Engineer: The target is a polymerase beta nucleotidyltransferase domain-containing protein from an unclassified Fibrobacter, possibly just one domain of it: MINIPEKLQQQIVQFAKKCELSRVVLFGSRARGTNRDRSDVDLAVFGKNVSDFQYMLEDEADSLLSFDVIDMGTVVSQKLKQNIEREGECLYAEV

The starting design is an 83-residue minibinder: NLLARIIDSKLSKLPPGGEGVSVKYKYDIIKMIVTLAKSTKDYKGAVSRLKTLLKNSSEKEVQLRKVIRKKIAMYEKKAKQQQ

The predicted pose of the binder on its target:
């Protein structure tokens, strides 16, 4: 389930392409469909320029929602990796 | 700038701790501050206005305060990049 505004999803994809990310996965309550209206947007992000991507989200996204960006290139618990693989919704993958 | 005057008027009328003012009203003020910052590039002004809003928000408004603090950090960075 992808419980984020369509315009925001389009912006996330545009920012991911600009930052040359390899993959962006929505996880957490908005992927499960259990979110509150103002819940964080939880993103698992694959690629080199994750810090630039996070800055671009906070600066340019047409949204007052808060983003929780997990850099999957860092040490991430096996349990979190499994949850993202099981419940995650892919928003962007490079061709 | 008319939007700046509207924002500053709304900020000056906030009760201490944001008592009796809805969370939605405060989110609307944030949106106005962001709009003004994008159009004017006055990021120091945005930081000052956001700090005023934060001071006049309730400690119980955890998510609102988180959003305000993140916007302050972003605009502080943008203000440095202008110098």

How does it sit on the target?

Analyst: The predictions cannot place it with any confidence. Every structure and outcome we discuss is computed, and none rests on a binding measurement.

Engineer: The first trial is V23W, in the binder's helix 2, where the valine has no reliable contacts to describe. Is it an upgrade?

Analyst: No, a predicted downgrade. The binder still has no settled position, so contacts cannot explain why the bulkier residue fares worse. The start remains the reference, meaning the best design so far, on which each trial builds.

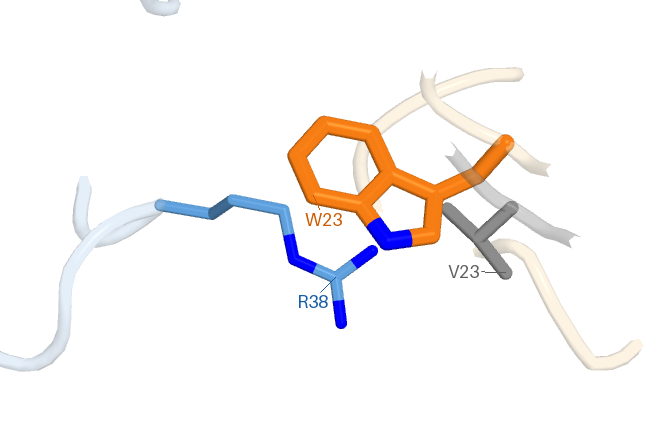
Binder mutation V23W near target R38, with the old side chain in gray, the new one in orange and target residues in blue. Dashes in these pictures mark polar contacts in a single prediction; the text counts only contacts that most of the models share.

Engineer: Rate K38R as a modification. This lysine is also in helix 2, with no known partner.

Analyst: Beneficial, most likely. The binder now has a credible predicted pose, in which its R38 hydrogen-bonds to the backbone of target D59. Arginine reaches farther than lysine and offers more hydrogen-bond donors, which may help it engage that backbone. K38R is carried forward.

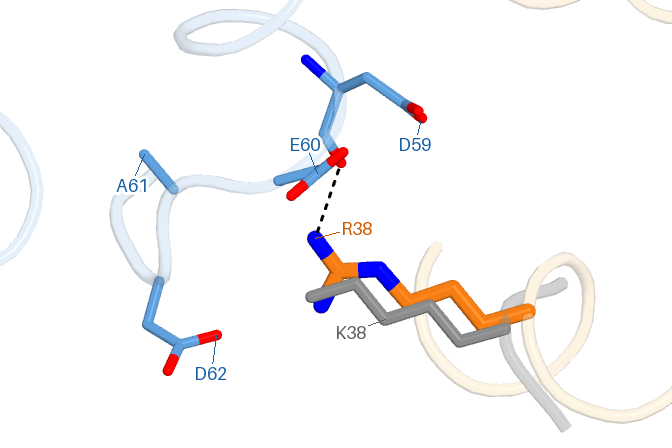
Binder mutation K38R beside target D59, E60, A61 and D62.

Engineer: Suppose someone swaps in R38Q+K70E. Binder R38 has that backbone bond, while K70, in helix 4, forms a salt bridge with target E58 and hydrogen-bonds to target S66 and the F67 backbone. Would that be an upgrade?

Analyst: No, a large predicted downgrade, and the pose becomes uncertain. Glutamate probably repels target E58, and glutamine lacks arginine's charge and reach. This trial cannot divide the blame between them.

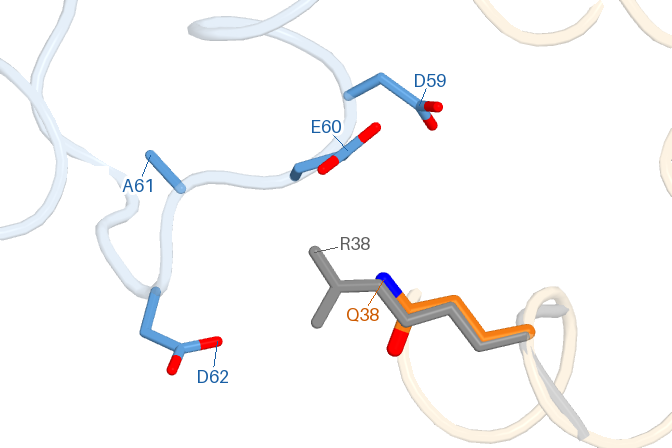
Binder mutation R38Q, laid onto the earlier design's pose, with target D59, E60, A61 and D62.

Engineer: Q81L replaces a helix 4 glutamine that only grazes target Y55. Would it bind better or worse than the reference?

Analyst: Far worse, by prediction. The binder can no longer be placed reliably. Losing so faint a contact does not explain so large a drop.

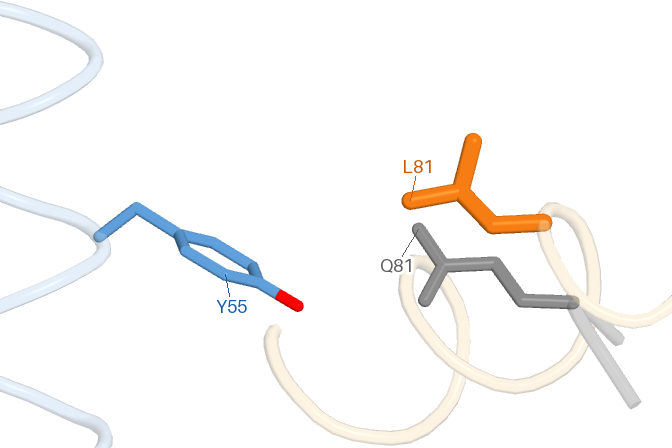
Binder mutation Q81L near target Y55.

Engineer: M74E changes a helix 4 methionine that rests against target E58 and D59. Is that a stronger or a weaker candidate?

Analyst: Much weaker, it seems, with no dependable pose predicted. The mutation would press a negative charge against two acidic side chains, so repulsion is the likely cause.

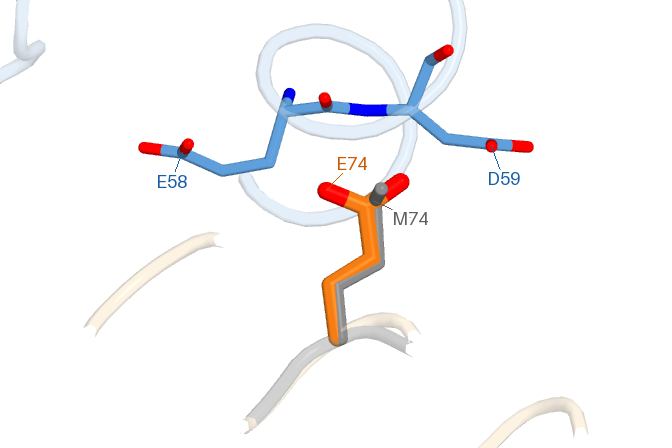
Binder mutation M74E, laid onto the earlier design's pose, with target E58 and D59.

Engineer: K66E reverses the charge of a helix 4 lysine that forms a salt bridge with target D40. Is it an upgrade?

Analyst: No, a steep downgrade in the predictions, which lose track of where the binder sits. An attraction to target D40 presumably turns into a repulsion.

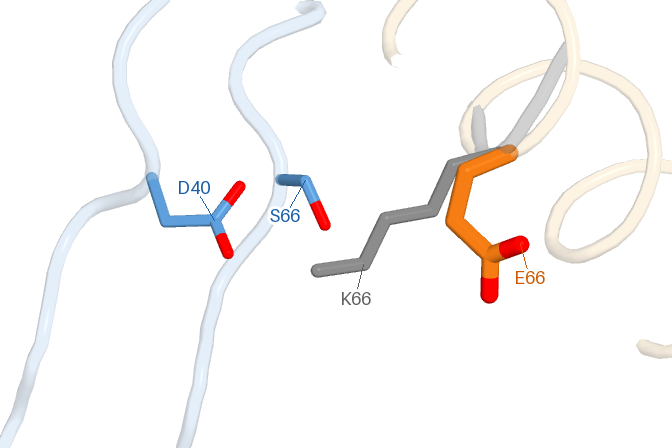
Binder mutation K66E, overlaid on the earlier design's pose, with target D40 and S66.

Engineer: Rate Y27A. This helix 2 tyrosine lies against target R38 and L64.

Analyst: Very harmful, most likely, and no clear binding arrangement is predicted. An aromatic ring offers a broad surface to the arginine and leucine side chains, and alanine's lone methyl group probably cannot replace it.

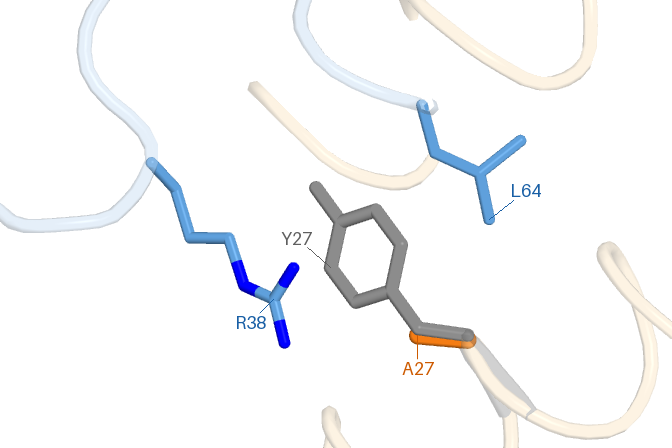
Binder mutation Y27A, overlaid on the earlier design's pose, with target R38 and L64.

Engineer: Suppose someone swaps in R38N alone, replacing the binder arginine that bonds to the backbone of target D59. Would that be an upgrade?

Analyst: No, a large computed downgrade, leaving the pose unresolved. Asparagine can donate hydrogen bonds, but it is short and neutral. Since lysine also trails arginine here, the position seems to need the reach and shape of arginine's guanidinium group, beyond charge alone.

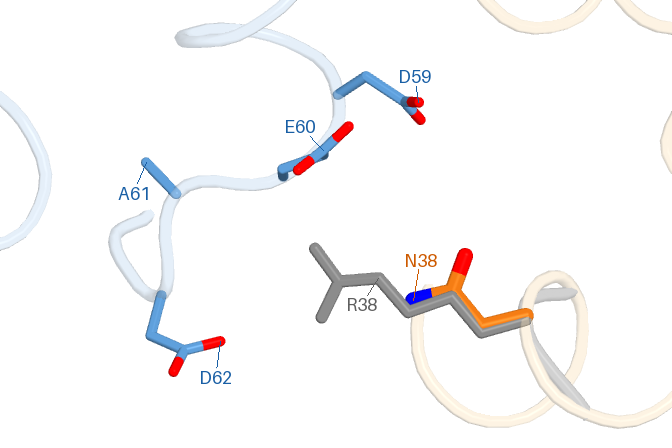
Binder mutation R38N, laid onto the earlier design's pose, with target D59, E60, A61 and D62.

Engineer: Q63R alters a helix 4 glutamine that hydrogen-bonds to target D40 and the backbone of target R38. Would it bind better or worse?

Analyst: Worse than the reference, the predictions say, and its placement is doubtful. Arginine might look suited to target D40, but it may be too long to keep the glutamine's bonds, and it brings positive charge near target R38.

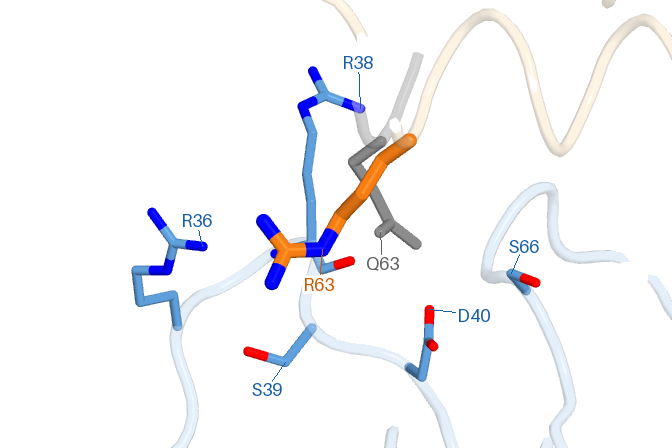
Binder mutation Q63R among target R36, R38, S39, D40 and S66.

Engineer: K24D replaces a helix 2 lysine that just brushes target R38. Stronger candidate or weaker?

Analyst: Stronger, it seems. In the model, binder D24 forms a salt bridge with target R38, so the gain plausibly comes from replacing a like charge with an opposite one. K24D joins K38R in the reference.

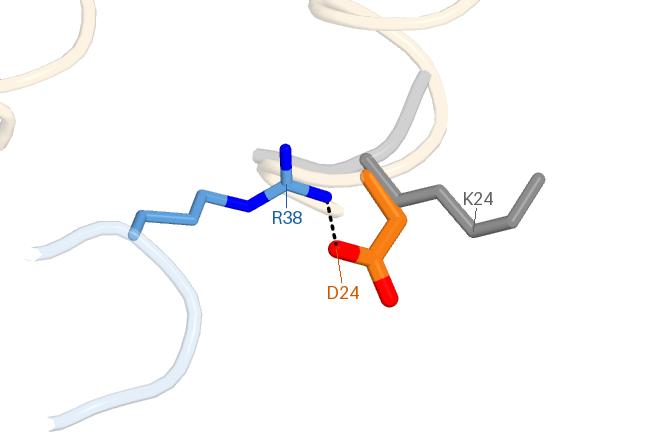
Binder mutation K24D beside target R38.

Engineer: D24E keeps the charge of the aspartate that pairs with target R38, but adds a carbon. Is it an upgrade?

Analyst: No, a predicted downgrade. The glutamate makes only marginal contact with that arginine. Its extra length probably carries the carboxylate out of position for the salt bridge, so binder D24 stays.

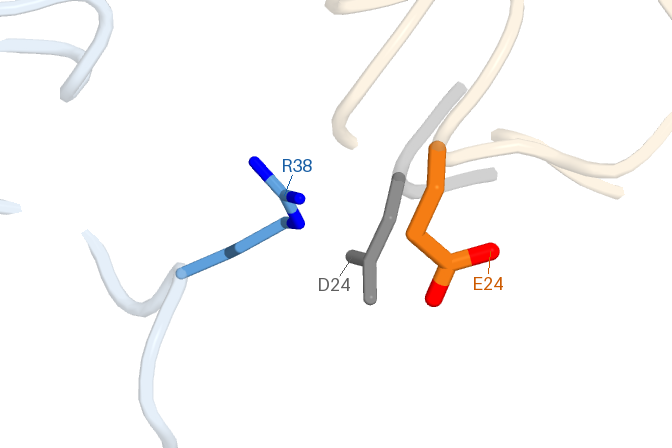
Binder mutation D24E beside target R38.

Engineer: Rate M74L, at the methionine lying against target E58 and D59.

Analyst: Highly beneficial, most likely. The modelled leucine sits against target Y55 and D59, although binder K70 loses its salt bridge with target E58. Leucine is uncharged, unlike the glutamate tried here, and less flexible than methionine, so it may fit more snugly by the aromatic ring. M74L is carried forward.

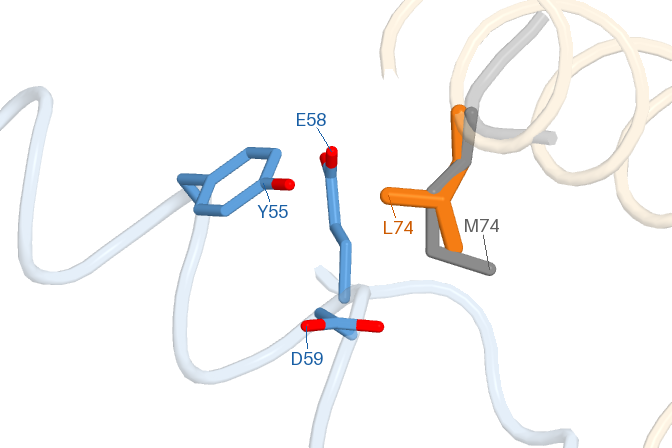
Binder mutation M74L with target Y55, E58 and D59.

Engineer: Suppose someone swaps in I30L+K77Y. The isoleucine, in helix 2, contacts target L64, and the lysine, in helix 4, leans on target Y55. Would that be an upgrade?

Analyst: Yes, a predicted upgrade. Both new residues keep the same partners. Elsewhere, binder K31 now touches target L64, and binder K70 regains its bridge to target E58. Tyrosine may offer target Y55 a better surface, and leucine may fit target L64 better, but neither mutation is isolated. Both enter the reference.

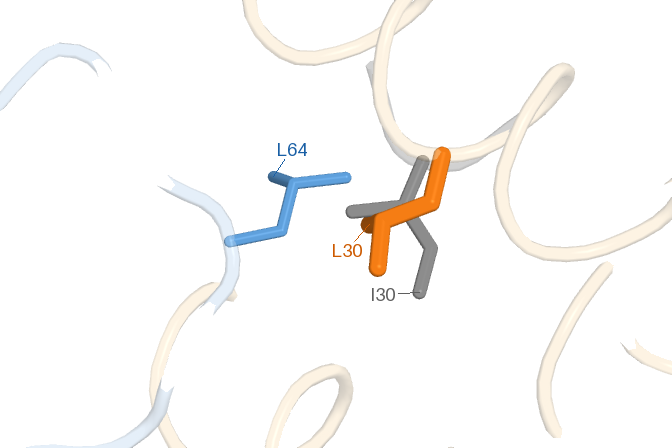
Binder mutation I30L beside target L64.

Engineer: K78Y replaces a helix 4 lysine that hydrogen-bonds to target Y55 and lies along target D59, forming a salt bridge with it. Would it bind better or worse?

Analyst: Far worse than the reference, as computed. The tyrosine still touches target D59 and hydrogen-bonds to it, but the salt bridge and the bond to target Y55 are gone. Binder R38 also loses contact with target E60. New packing of binder K66 against target S66, and binder L74 against target E58, does not compensate. The missing positive charge is the likeliest cause.

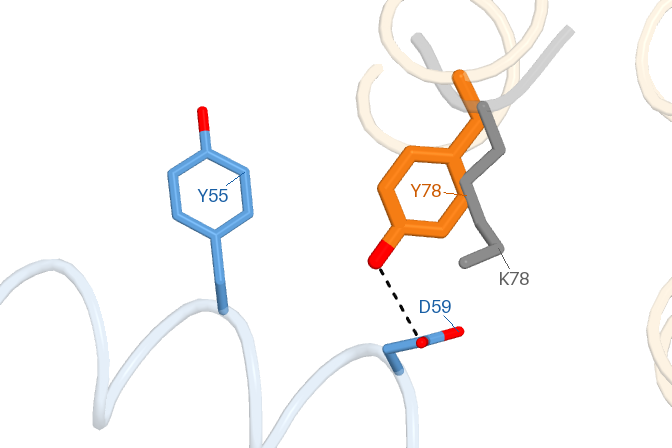
Binder mutation K78Y with target Y55 and D59.

Engineer: K70H changes the lysine linking target E58, S66 and the F67 backbone. Is that a stronger or a weaker candidate?

Analyst: Weaker, it seems from the prediction. Histidine only skims target S66. Being shorter and mostly uncharged, it probably can neither reach the same partners nor sustain the salt bridge.

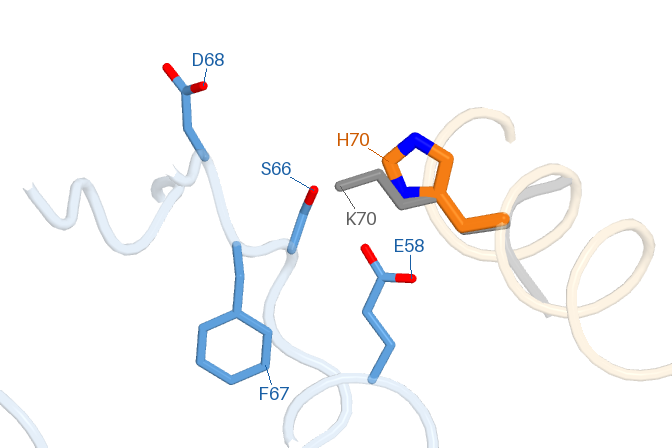
Binder mutation K70H with target E58, S66, F67 and D68.

Engineer: Is Q81V an upgrade? That glutamine still makes only glancing contact with target Y55.

Analyst: No, more of a sidegrade in the predictions. Valine has no lasting contact with the target, suggesting that the glutamine's touch contributes little. The contacts leave open why leucine fares so badly here, though that trial has a different reference. Binder Q81 stays.

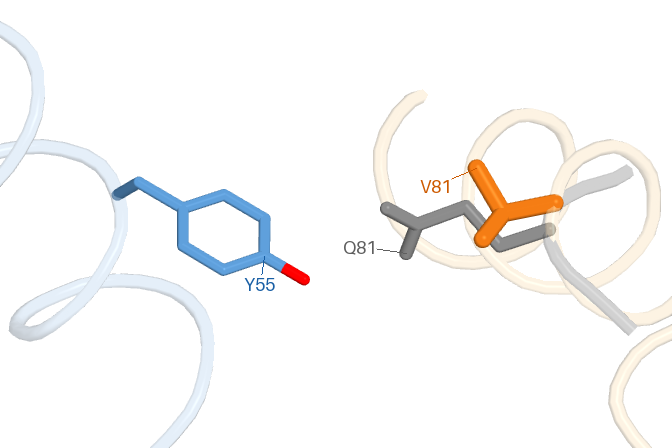
Binder mutation Q81V near target Y55.

Engineer: Rate K66S, which replaces the lysine paired with target D40.

Analyst: Very harmful, most likely. In the model, the new serine hydrogen-bonds to target S66, which binder V67 now touches too. But the bridge to target D40 disappears, along with binder Q63's bond to that aspartate, binder K70's bridge to target E58 and binder R38's contact with target E60. With both a neutral and an acidic replacement faring badly, the lysine's salt bridge appears to steady the wider interface.

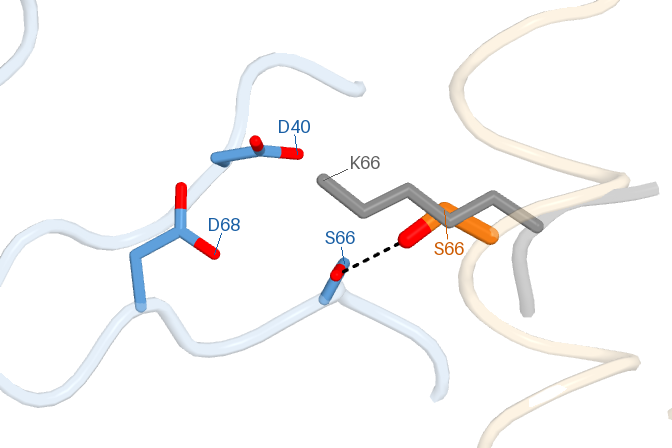
Binder mutation K66S with target D40, S66 and D68.

Engineer: Suppose someone swaps in E59K, at a binder loop residue with no consistent target contact. Would that be an upgrade?

Analyst: No, the prediction is more of a wash. The lysine finds no regular partner either, so the position is probably too far from the target for its charge to matter much. The reference is unchanged.

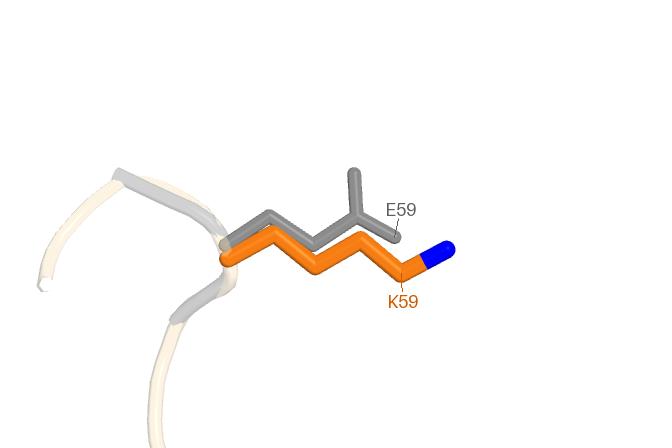
Binder mutation E59K, with no target residue close enough to be drawn.

Engineer: Y27Q replaces the tyrosine that, in the present reference, rests against target R38. Would it bind better or worse?

Analyst: It is expected to bind far worse. Glutamine hardly reaches target R38 and L64. Binder K31 also loses a salt bridge with target D62, and binder R38 its contact with target E60. Together with the alanine result, this suggests that the broad ring supports helix 2 against the target.

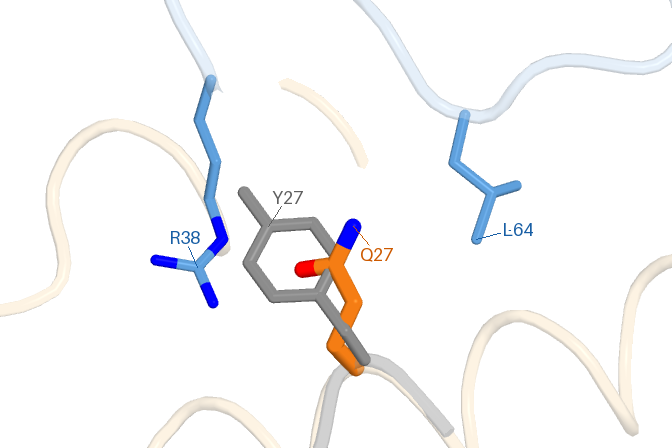
Binder mutation Y27Q with target R38 and L64.

Engineer: Which design comes out best overall?

Analyst: The one carrying K24D+I30L+K38R+M74L+K77Y, which ranks far above the start and has a confidently predicted interface: NLLARIIDSKLSKLPPGGEGVSVDYKYDILKMIVTLARSTKDYKGAVSRLKTLLKNSSEKEVQLRKVIRKKIALYEYKAKQQQ

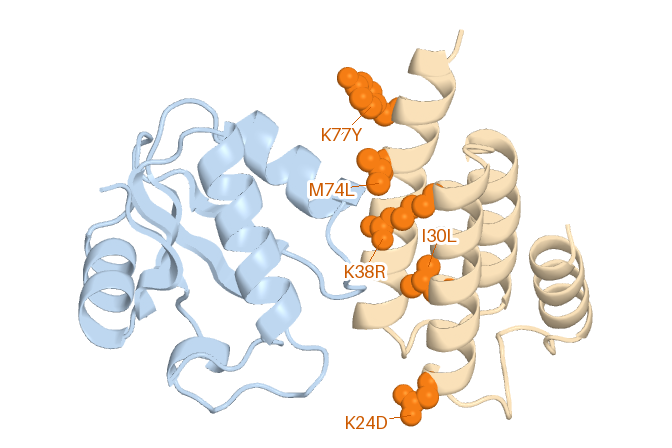
The whole final complex, with the target in pale blue, the binder in pale orange and the side chains that differ from the start as orange spheres.

Engineer: So what does this target want from a binder?

Analyst: The predictions favor two helices that bring long, positive side chains to a largely acidic surface. On binder helix 4, K66, K70 and K78 pair with target D40, E58 and D59, respectively. Binder Q63 hydrogen-bonds to target D40 and the target R38 backbone, and binder K71 to the target E58 backbone. On helix 2, binder K31 pairs with target D62, and position 38 favors arginine, which bonds to the backbone of target D59 and A61.

The exception is the target's own R38, best met by a short acid at binder position 24 and a tyrosine ring at 27. For packing, the favored design sets L74 and Y77 against target Y55 and L30 against target L64, though the mutations at 30 and 77 are supported only as a pair.

The predictions argue against acids at binder positions 66 and 74, and probably 70, and against trading the lysines at 66, 70 or 78 for neutral residues. They also disfavor shortening binder R38, lengthening D24, removing the ring at 27, or placing arginine at 63 or leucine at 81.